# Designing a minibinder against a folate-pathway kinase

The target is 2-amino-4-hydroxy-6-hydroxymethyldihydropteridine pyrophosphokinase from Cystobacterineae, an enzyme of folate synthesis.

Target sequence: MSSPGEISRSLRSGERGQAFVALGTNLGDRLLNLNEARRHLASLGELRRGPVLETPALLPPEDPTPQPDYLNTVDELTTSLSPRALFTELKRIERHMGRRVTTRWAPRIIDLDLILFGEVTMNTEGLTIPHPRMHERRFVLEPLAHLAPELRHPLTGQSTRALLKDVLRRAS

Starting binder, a helical design of 79 residues: MRILSDYKKDPEENLKRLRSIGDGLFQRFIENRGDKEVLRERFAALADVMEDFKPSINPEALAALKADFKERLDAALAA

The predicted pose of the binder on its target:
Amino acid sequence: MSSPGEISRSLRSGERGQAFVALGTNLGDRLLNLNEARRHLASLGELRRGPVLETPALLPPEDPTPQPDYLNTVDELTTSLSPRALFTELKRIERHMGRRVTTRWAPRIIDLDLILFGEVTMNTEGLTIPHPRMHERRFVLEPLAHLAPELRHPLTGQSTRALLKDVLRRAS
Amino acid sequence: MRILSDYKKDPEENLKRLRSIGDGLFQRFIENRGDKEVLRERFAALADVMEDFKPSINPEALAALKADFKERLDAALAA
């Protein structure tokens, strides 16, 4: 018999959401960073991993200092957390892993972005779902299309496959 | 932009990559003044990376590398 406390009650209320989380890292041991973040995410629900892409860093015009290429992916997380609770956990993971970074101006060791949460639409302080730029970002759309090509954007109705096709067309 | 799914195609390079990642983990442990909790977390991540590479590496070579890293982990935690 499992512990009777909060875990049992959470499972009884028990509807799970399908979240998609983008992960990005370009500092330190990038594969270790991704896998550490994935271990933290797996503690929050059932994790299905997307393919990992290597992508160029986006350099600000006022500081064109070269930076290492990113490793980027999107993972699917099936979770009983609310969108706000999940967002809070993603920021906690970023802070926990970022405590090993020596300066605030250094590239972040891990970026965790909530992209989609089922059909949820929300735009509250600090949290916008769907992510407002997902439709522009090949490094989000490509791994997402691997996981869920027919998933529709809750605001536009476009499938992930269609969104990826659009971003690839604009790049050509 | 390229997918890192080609682990299966270059087993000698993949073994070299794993060795480099593990060596770096232990070097950073020394440079970061020996924080054992960080080491434990990073080593757990390393174990997952080795499992991801497993289909593309000779099993005996991978086992030897895992044993070497485990020995080094145990020594670092005991110090």
């Amino acid at each position: 018999m499992s512990s009777p406390g909060e875990i049992s009650r959470s499972l009884r209320s028990g509807e799970r959401g399908q979240a998609f989380v983008a992960l990005g890292t370009n500092l330190g041991d990038r594969l270790l960073n991704l896998n550490e973040a994935r271990r933290h995410l797996a503690s929050l629900g059932e994790l299905r991993r997307g393919p990992v892409l290597e992508t160029p860093a986006l350099l600000p015009p006022e500081d064109p200092t070269p930076q290492p290429d990113y490793l980027n992916t999107v993972d699917e997380l099936t979770t009983s957390l609310s969108p706000r609770a999940l967002f809070t956990e993603l920021k906690r993971i970023e802070r926990h892993m970022g405590r090993r970074v020596t300066t605030r101006w250094a590239p972040r060791i891990i970026d965790l972005d909530l992209i989609l949460f089922g059909e949820v639409t929300m735009n509250t302080e600090g949290l916008t779902i769907p992510h407002p730029r997902m439709h522009e970002r090949r490094f989000v759309l490509e791994p997402l299309a691997h996981l869920a090509p027919e998933l529709r954007h809750p605001l536009t109705g476009q499938s992930t496959r269609a969104l990826l096709k659009d971003v690839l067309r604009r790049a050509s | 932009m390229r997918i890192l799914s080609d682990y299966k195609k270059d087993p000698e390079e993949n073994l070299k990559r794993l060795r480099s990642i593990g060596d770096g983990l232990f070097q950073r442990f020394i440079e970061n003044r020996g924080d054992k909790e960080v080491l434990r977390e990073r080593f757990a991540a390393l174990a997952d990376v080795m499992e991801d590479f497993k289909p593309s590496i000779n099993p005996e070579a991978l086992a030897a590398l895992k044993a070497d890293f485990k020995e080094r982990l145990d020594a670092a935690l005991a110090a």

The site combines a helix, bearing target L31, L32, N35, E36 and R39, with a strand region around target V52, L53 and E54. The binder's helices 2 and 3 meet the former, and its N-terminus pairs with the latter.

Each round mutates the incumbent, the best binder so far. Every structure, and every gain, loss or lack of change, is a computed estimate rather than a measurement.

## Round 1: L4V, I21T, R28S, E41R

Binder L4 rests against target L31, V52 and L71, and binder I21 against target L32. Binder R28 and E41 form salt bridges with target D29 and R100, respectively.

The modelled interaction gets much weaker, and the starting design stays. The variant cannot be placed reliably; shrinking hydrophobic contacts while disrupting charge pairs may remove too much support.

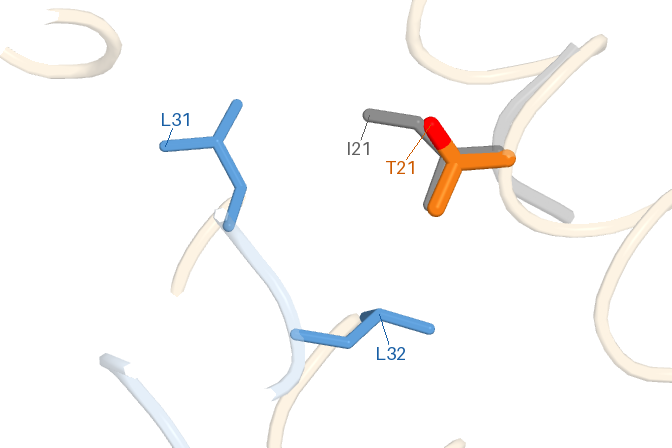
I21T, overlaid on the earlier pose near target L31 and L32, with the old side chain gray, the new one orange and target residues blue. Dashes in these pictures mark polar contacts in a single prediction; only those that persist from model to model count as bonds in the text.

## Round 2: I3T, Y7M, L46F, E71R

Binder I3 touches target L53, and binder L46 touches target L32. The other mutated positions make no lasting contact.

The modelled interaction strengthens, so all four mutations are kept. Binder T3 and F46 retain those partners, while M7 now reaches target E54. Flexible methionine may fit the strand better than tyrosine, though its effect is not isolated.

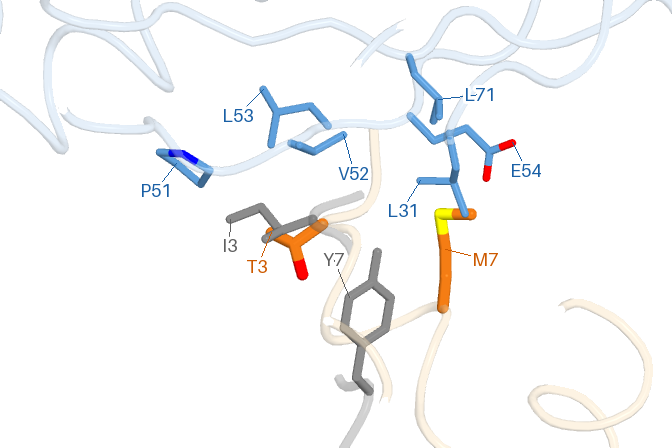
I3T and Y7M beside target V52, L53, E54 and L71.

## Round 3: T3N, A45D

Binder T3 lies against target L53, and A45, in binder helix 3, against target N35 and E36.

This pair weakens the modelled interaction and is dropped. Binder N3 keeps its contact. Binder D45 gains a hydrogen bond to target N35 and a salt bridge to target R39, but sits near the negative target E36. Repulsion and the cost of burying a carboxylate may outweigh the new bonds.

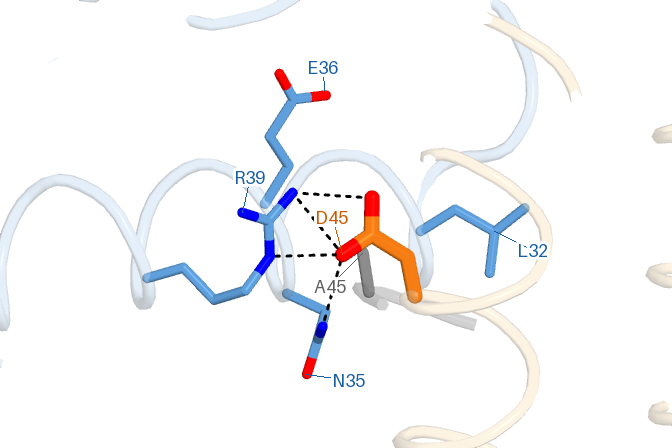
A45D among target L32, N35, E36 and R39.

## Round 4: S5E, R28K, F29Y, A61D

These positions lie in binder helices 1, 2 and 4. None, including R28, steadily touches the target in the incumbent.

A stronger modelled interaction makes this variant the incumbent. The new residues also stay clear of the target, and binder M1 loses contact with target F139, so the contacts do not explain the gain.

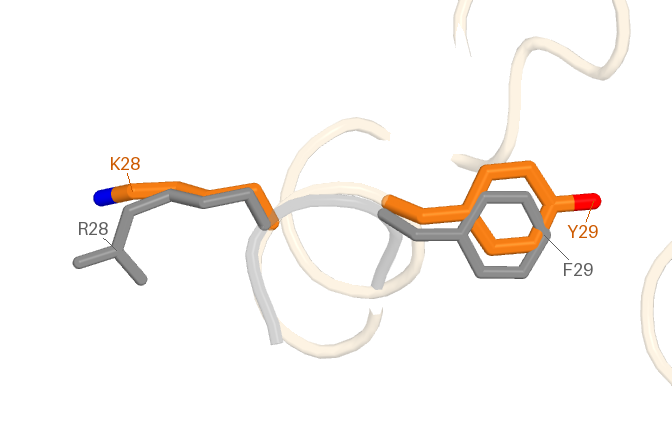
R28K and F29Y, with no target residue near enough to draw.

## Round 5: G24N, Q27R, K28N

All three residues belong to binder helix 2 and lack a consistent target partner.

The modelled interaction gets stronger, and the mutations carry forward. Only binder N24 gains a partner, hydrogen-bonding to target D29. An amide donor suits a carboxylate, making this a plausible source of the improvement.

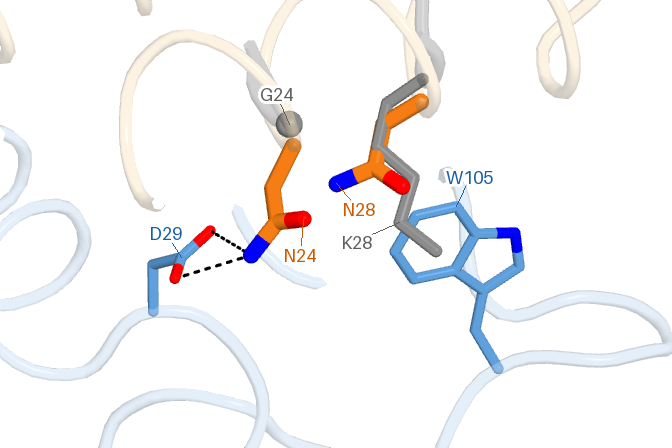
G24N and K28N with target D29 and W105.

## Round 6: R42M, V49Y

In binder helix 3, R42 touches target L32 and R100 and forms a salt bridge with target E36. Binder V49 nestles against target L31 and N35.

The result is a far weaker modelled interaction, and the incumbent stands. No dependable bound arrangement emerges. Methionine cannot supply the salt bridge, and tyrosine may be too large for valine's space.

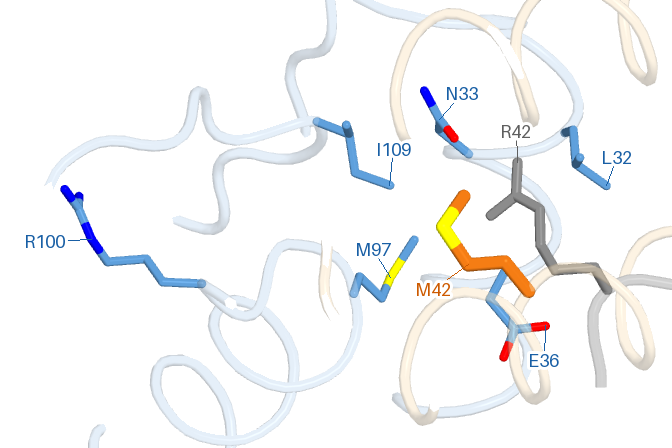
R42M near target L32, N33, E36 and R100.

## Round 7: R42F, A45T

Binder R42 pairs with target E36, while binder A45 sits against target N35 and E36.

The modelled interaction weakens sharply, and neither mutation is kept. Binder F42 touches target L32, E36, R100 and V101, and binder T45 hydrogen-bonds to target E36 and R39. However, the salt bridge disappears, and binder A44 and D48 lose packing, perhaps because threonine pushes the helices apart.

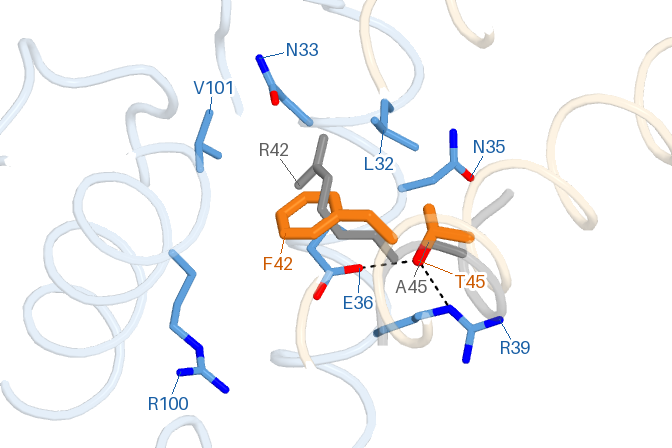
R42F and A45T with target L32, E36, R39 and R100.

## Round 8: N24G, Y29F, R33K

Binder N24 hydrogen-bonds to target D29; binder Y29 and R33 have no regular contact.

With a weaker modelled interaction, the variant is set aside. None of the replacements engages the target. Losing the hydrogen bond is a likely cause, consistent with round 5, although position 24 again changes alongside others.

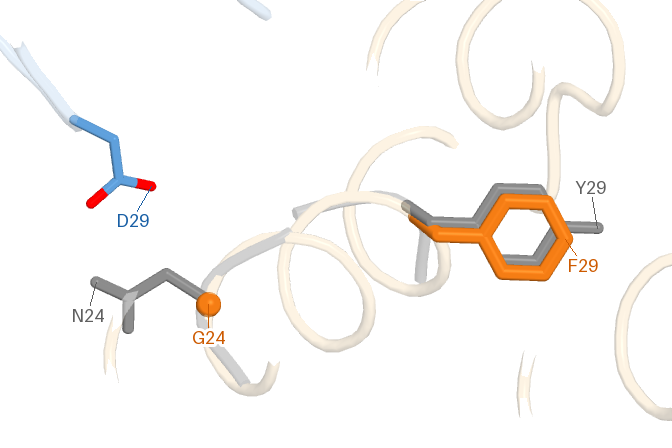
N24G and Y29F with target D29.

## Round 9: E5S, I21V

Binder E5 has no steady partner, whereas I21, in binder helix 2, spans target D29, L31 and L32.

The modelled interaction becomes much weaker, leaving the incumbent in place. Binder S5 remains out of contact, and V21 reaches only target D29. Removing one carbon seems to uncover the target leucines, though reverting position 5 may also matter.

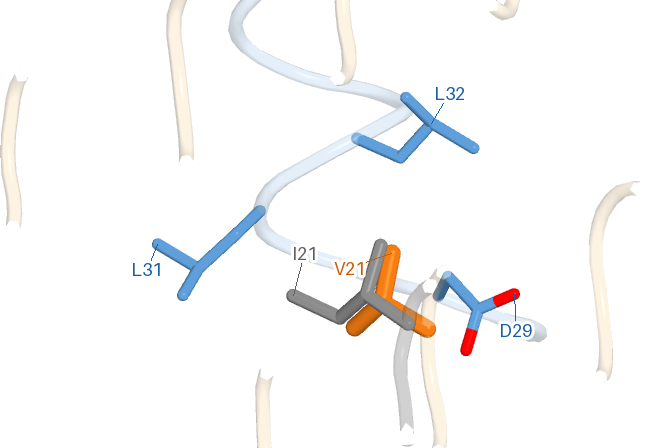
I21V beside target D29, L31 and L32.

## Round 10: A44I, A45L

Binder A44 touches target R39, and its neighbor A45 touches target N35 and E36.

Together the mutations greatly weaken the modelled interaction and are discarded. Binder L45 keeps its partners, but I44 only grazes target R39, and binder E41 loses its hydrogen bond to target H96. Binder F46 and V49 gain contact with target L32, suggesting that the added bulk shifts helix 3.

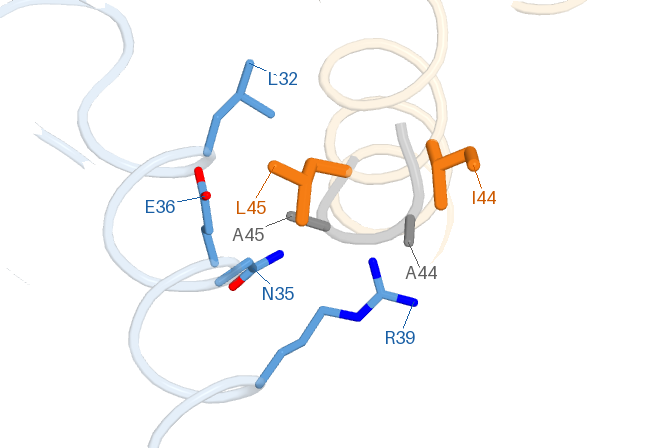
A44I and A45L with target L32, N35, E36 and R39.

## Round 11: P55D, L73Y

Binder P55 lies in a loop and L73 in helix 4, neither in sustained contact with the target.

The modelled interaction comes out stronger, and both mutations join the incumbent. Neither new residue gains a target partner. An effect on the binder's own fold is possible, but the contacts offer no explanation.

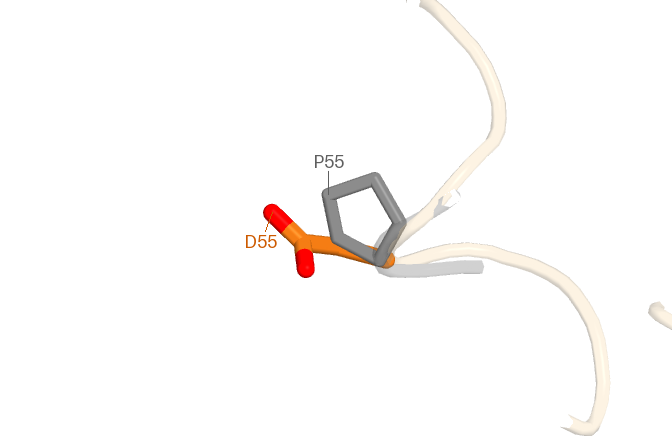
P55D, with no target residue within drawing range.

## Round 12: I21M, G34Q, A47V, F53M

Binder I21 covers target D29, L31 and L32, and binder F53 also leans on target L31. Binder G34 and A47 lack stable contacts.

A much weaker modelled interaction rules this variant out. Binder M21 retains its partners, Q34 brushes target R100, and binder V47 makes no contact. Binder M53 loses target L31, suggesting that the aromatic ring supplies useful packing.

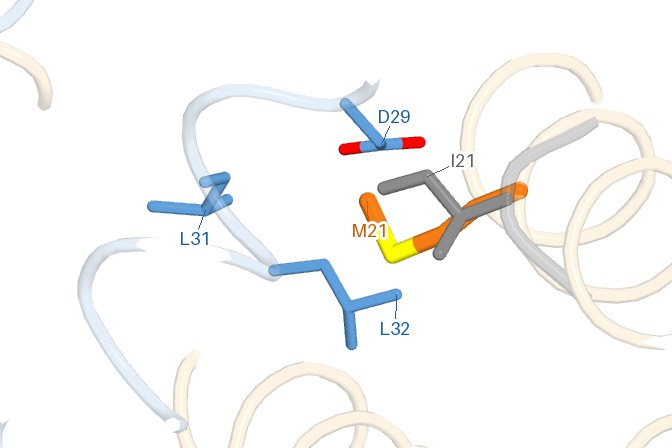
I21M next to target D29, L31 and L32.

## Round 13: T3W, L4Q, I21F, A45F

Binder T3 touches target L53, while binder L4 touches target L31 and pairs through its backbone with target V52. Binder I21 and A45 face the target helix.

The modelled interaction is far weaker, and the incumbent remains. The variant has no trustworthy placement. The aromatic rings may overcrowd the interface, while polar glutamine is probably a poor substitute for leucine.

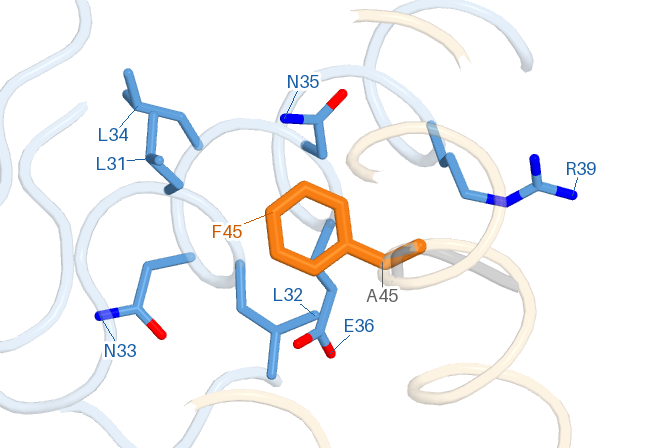
A45F, overlaid on the earlier pose, near target L32, N35, E36 and R39.

## Round 14: E41R, A44E, D48E, D52N

Binder E41 hydrogen-bonds to target H40 and H96, despite lying near target E36. Binder A44 touches target R39, and binder D48 and D52 form salt bridges with target R39 and R49, respectively.

These mutations weaken the modelled interaction considerably and are rejected. Binder E44 and E48 both pair with target R39, but binder R41 scarcely reaches target H96, and binder N52 loses its bridge. Extra pairing midway along helix 3 apparently cannot replace the bonds on either side.

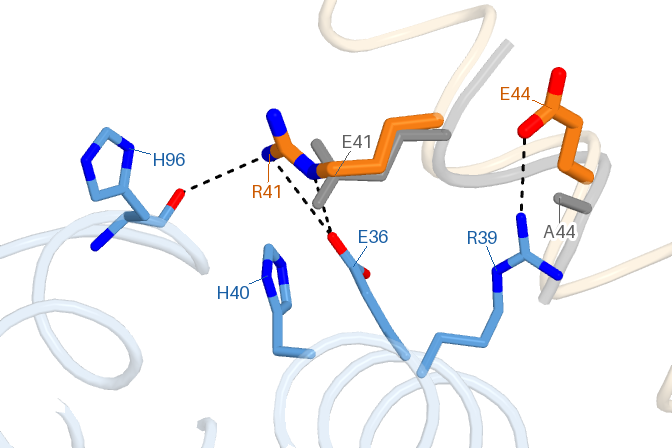
E41R and A44E with target E36, R39, H40 and H96.

## Round 15: I21Y, N24D, E41R, A45K

Binder I21 covers the target leucines, and binder N24 bonds to target D29. Binder E41 engages the target histidines, and binder A45 abuts target N35 and E36.

The modelled interaction gets far weaker, so nothing carries forward. The bound geometry is too uncertain to assign contacts. Crowding at binder positions 21 and 45, repulsion at 24 and lost hydrogen bonds at 41 are all plausible causes.

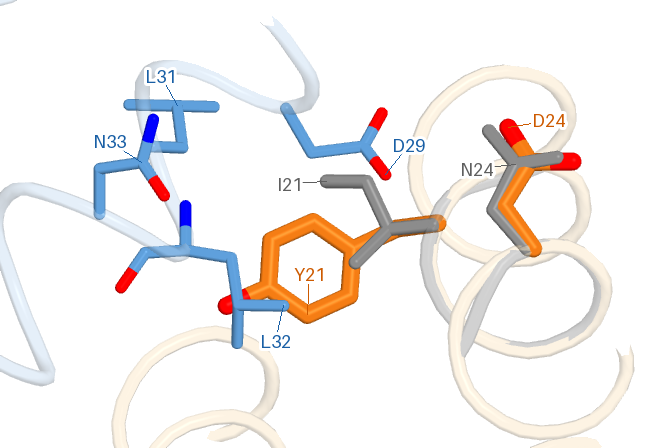
I21Y and N24D, overlaid on the earlier pose, near target D29, L31 and L32.

## Round 16: M1E, V49I

Binder M1 rests on target L53, T55 and R138, and binder V49 on target L31 and N35.

The modelled interaction weakens, and the incumbent holds. Binder E1 forms a salt bridge with target R138, but leaves target L53 and approaches the negative target E142. Binder I49 adds contact with target L32, while binder M7, I21 and D48 lose some packing. Repulsion or a disturbed fit may outweigh the gains.

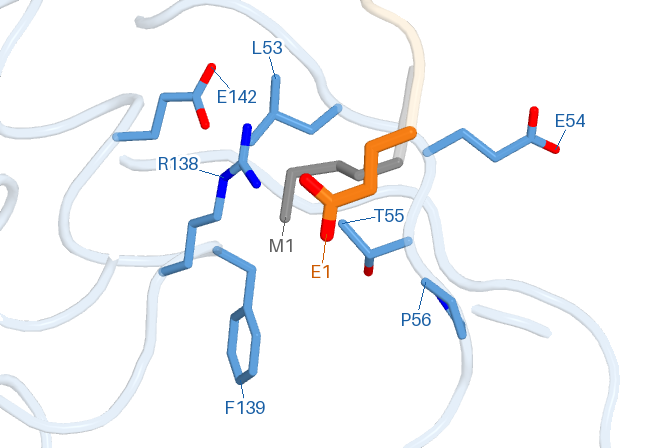
M1E among target L53, T55, R138 and E142.

## Round 17: R2F, N24D, D48E, D52E

Binder R2 holds target E54 through backbone pairing and a salt bridge. Binder N24, D48 and D52 engage target D29, R39 and R49, respectively.

The variant shows a much weaker modelled interaction and is dropped. Binder F2 keeps only the backbone bond, and D24 brings like charge to target D29. Binder E48 bridges target R39 and R49, while binder E52 hardly reaches the latter. Poorer charge matching overall is a likely reason.

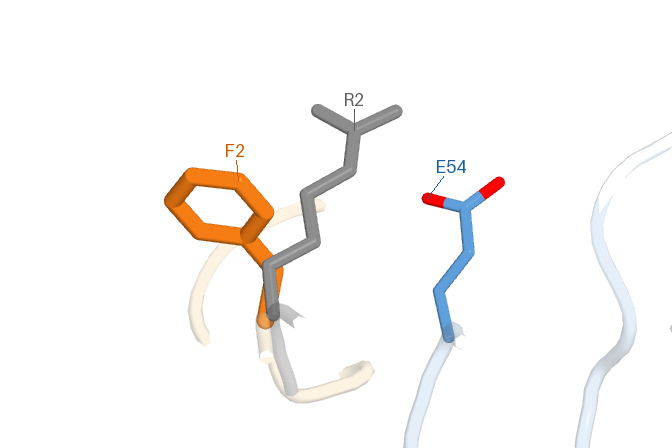
R2F beside target E54.

## What the predictions favor

The best design is the incumbent from round 11, whose modelled interaction is far stronger than the starting design's, with a confidently predicted interface. It carries I3T, S5E, Y7M, G24N, Q27R, R28N, F29Y, L46F, P55D, A61D, E71R and L73Y.

Final sequence: MRTLEDMKKDPEENLKRLRSIGDNLFRNYIENRGDKEVLRERFAAFADVMEDFKDSINPEDLAALKADFKRRYDAALAA

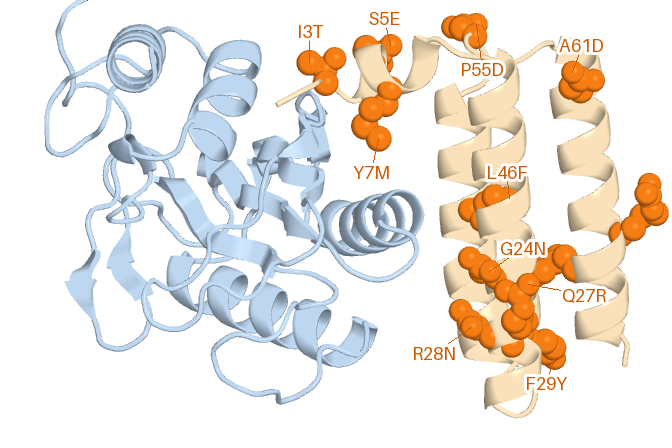
The final complex, with the target pale blue, the binder pale orange and side chains that differ from the start as orange spheres.

Because mutations always come in groups, preferences at single positions are inferences. The predictions favor a closely fitted hydrophobic cover for target L31 and L32, built from binder L4, I21, V49 and F53. Along the target strand, they favor backbone pairing through binder positions 2 and 4, arginine at 2, and methionines at 1 and 7.

Around this core, they favor matched polar partners: binder N24 for target D29, binder E41 for target H40 and H96, binder R42 for target E36, and binder D48 and D52 for target R39 and R49. Binder positions 44 and 45 fare best as alanine.

The changes to avoid in the binder, by these predictions, are enlarging those alanines, replacing I21, reversing the charge at 41, and placing acids beside target D29 or E142.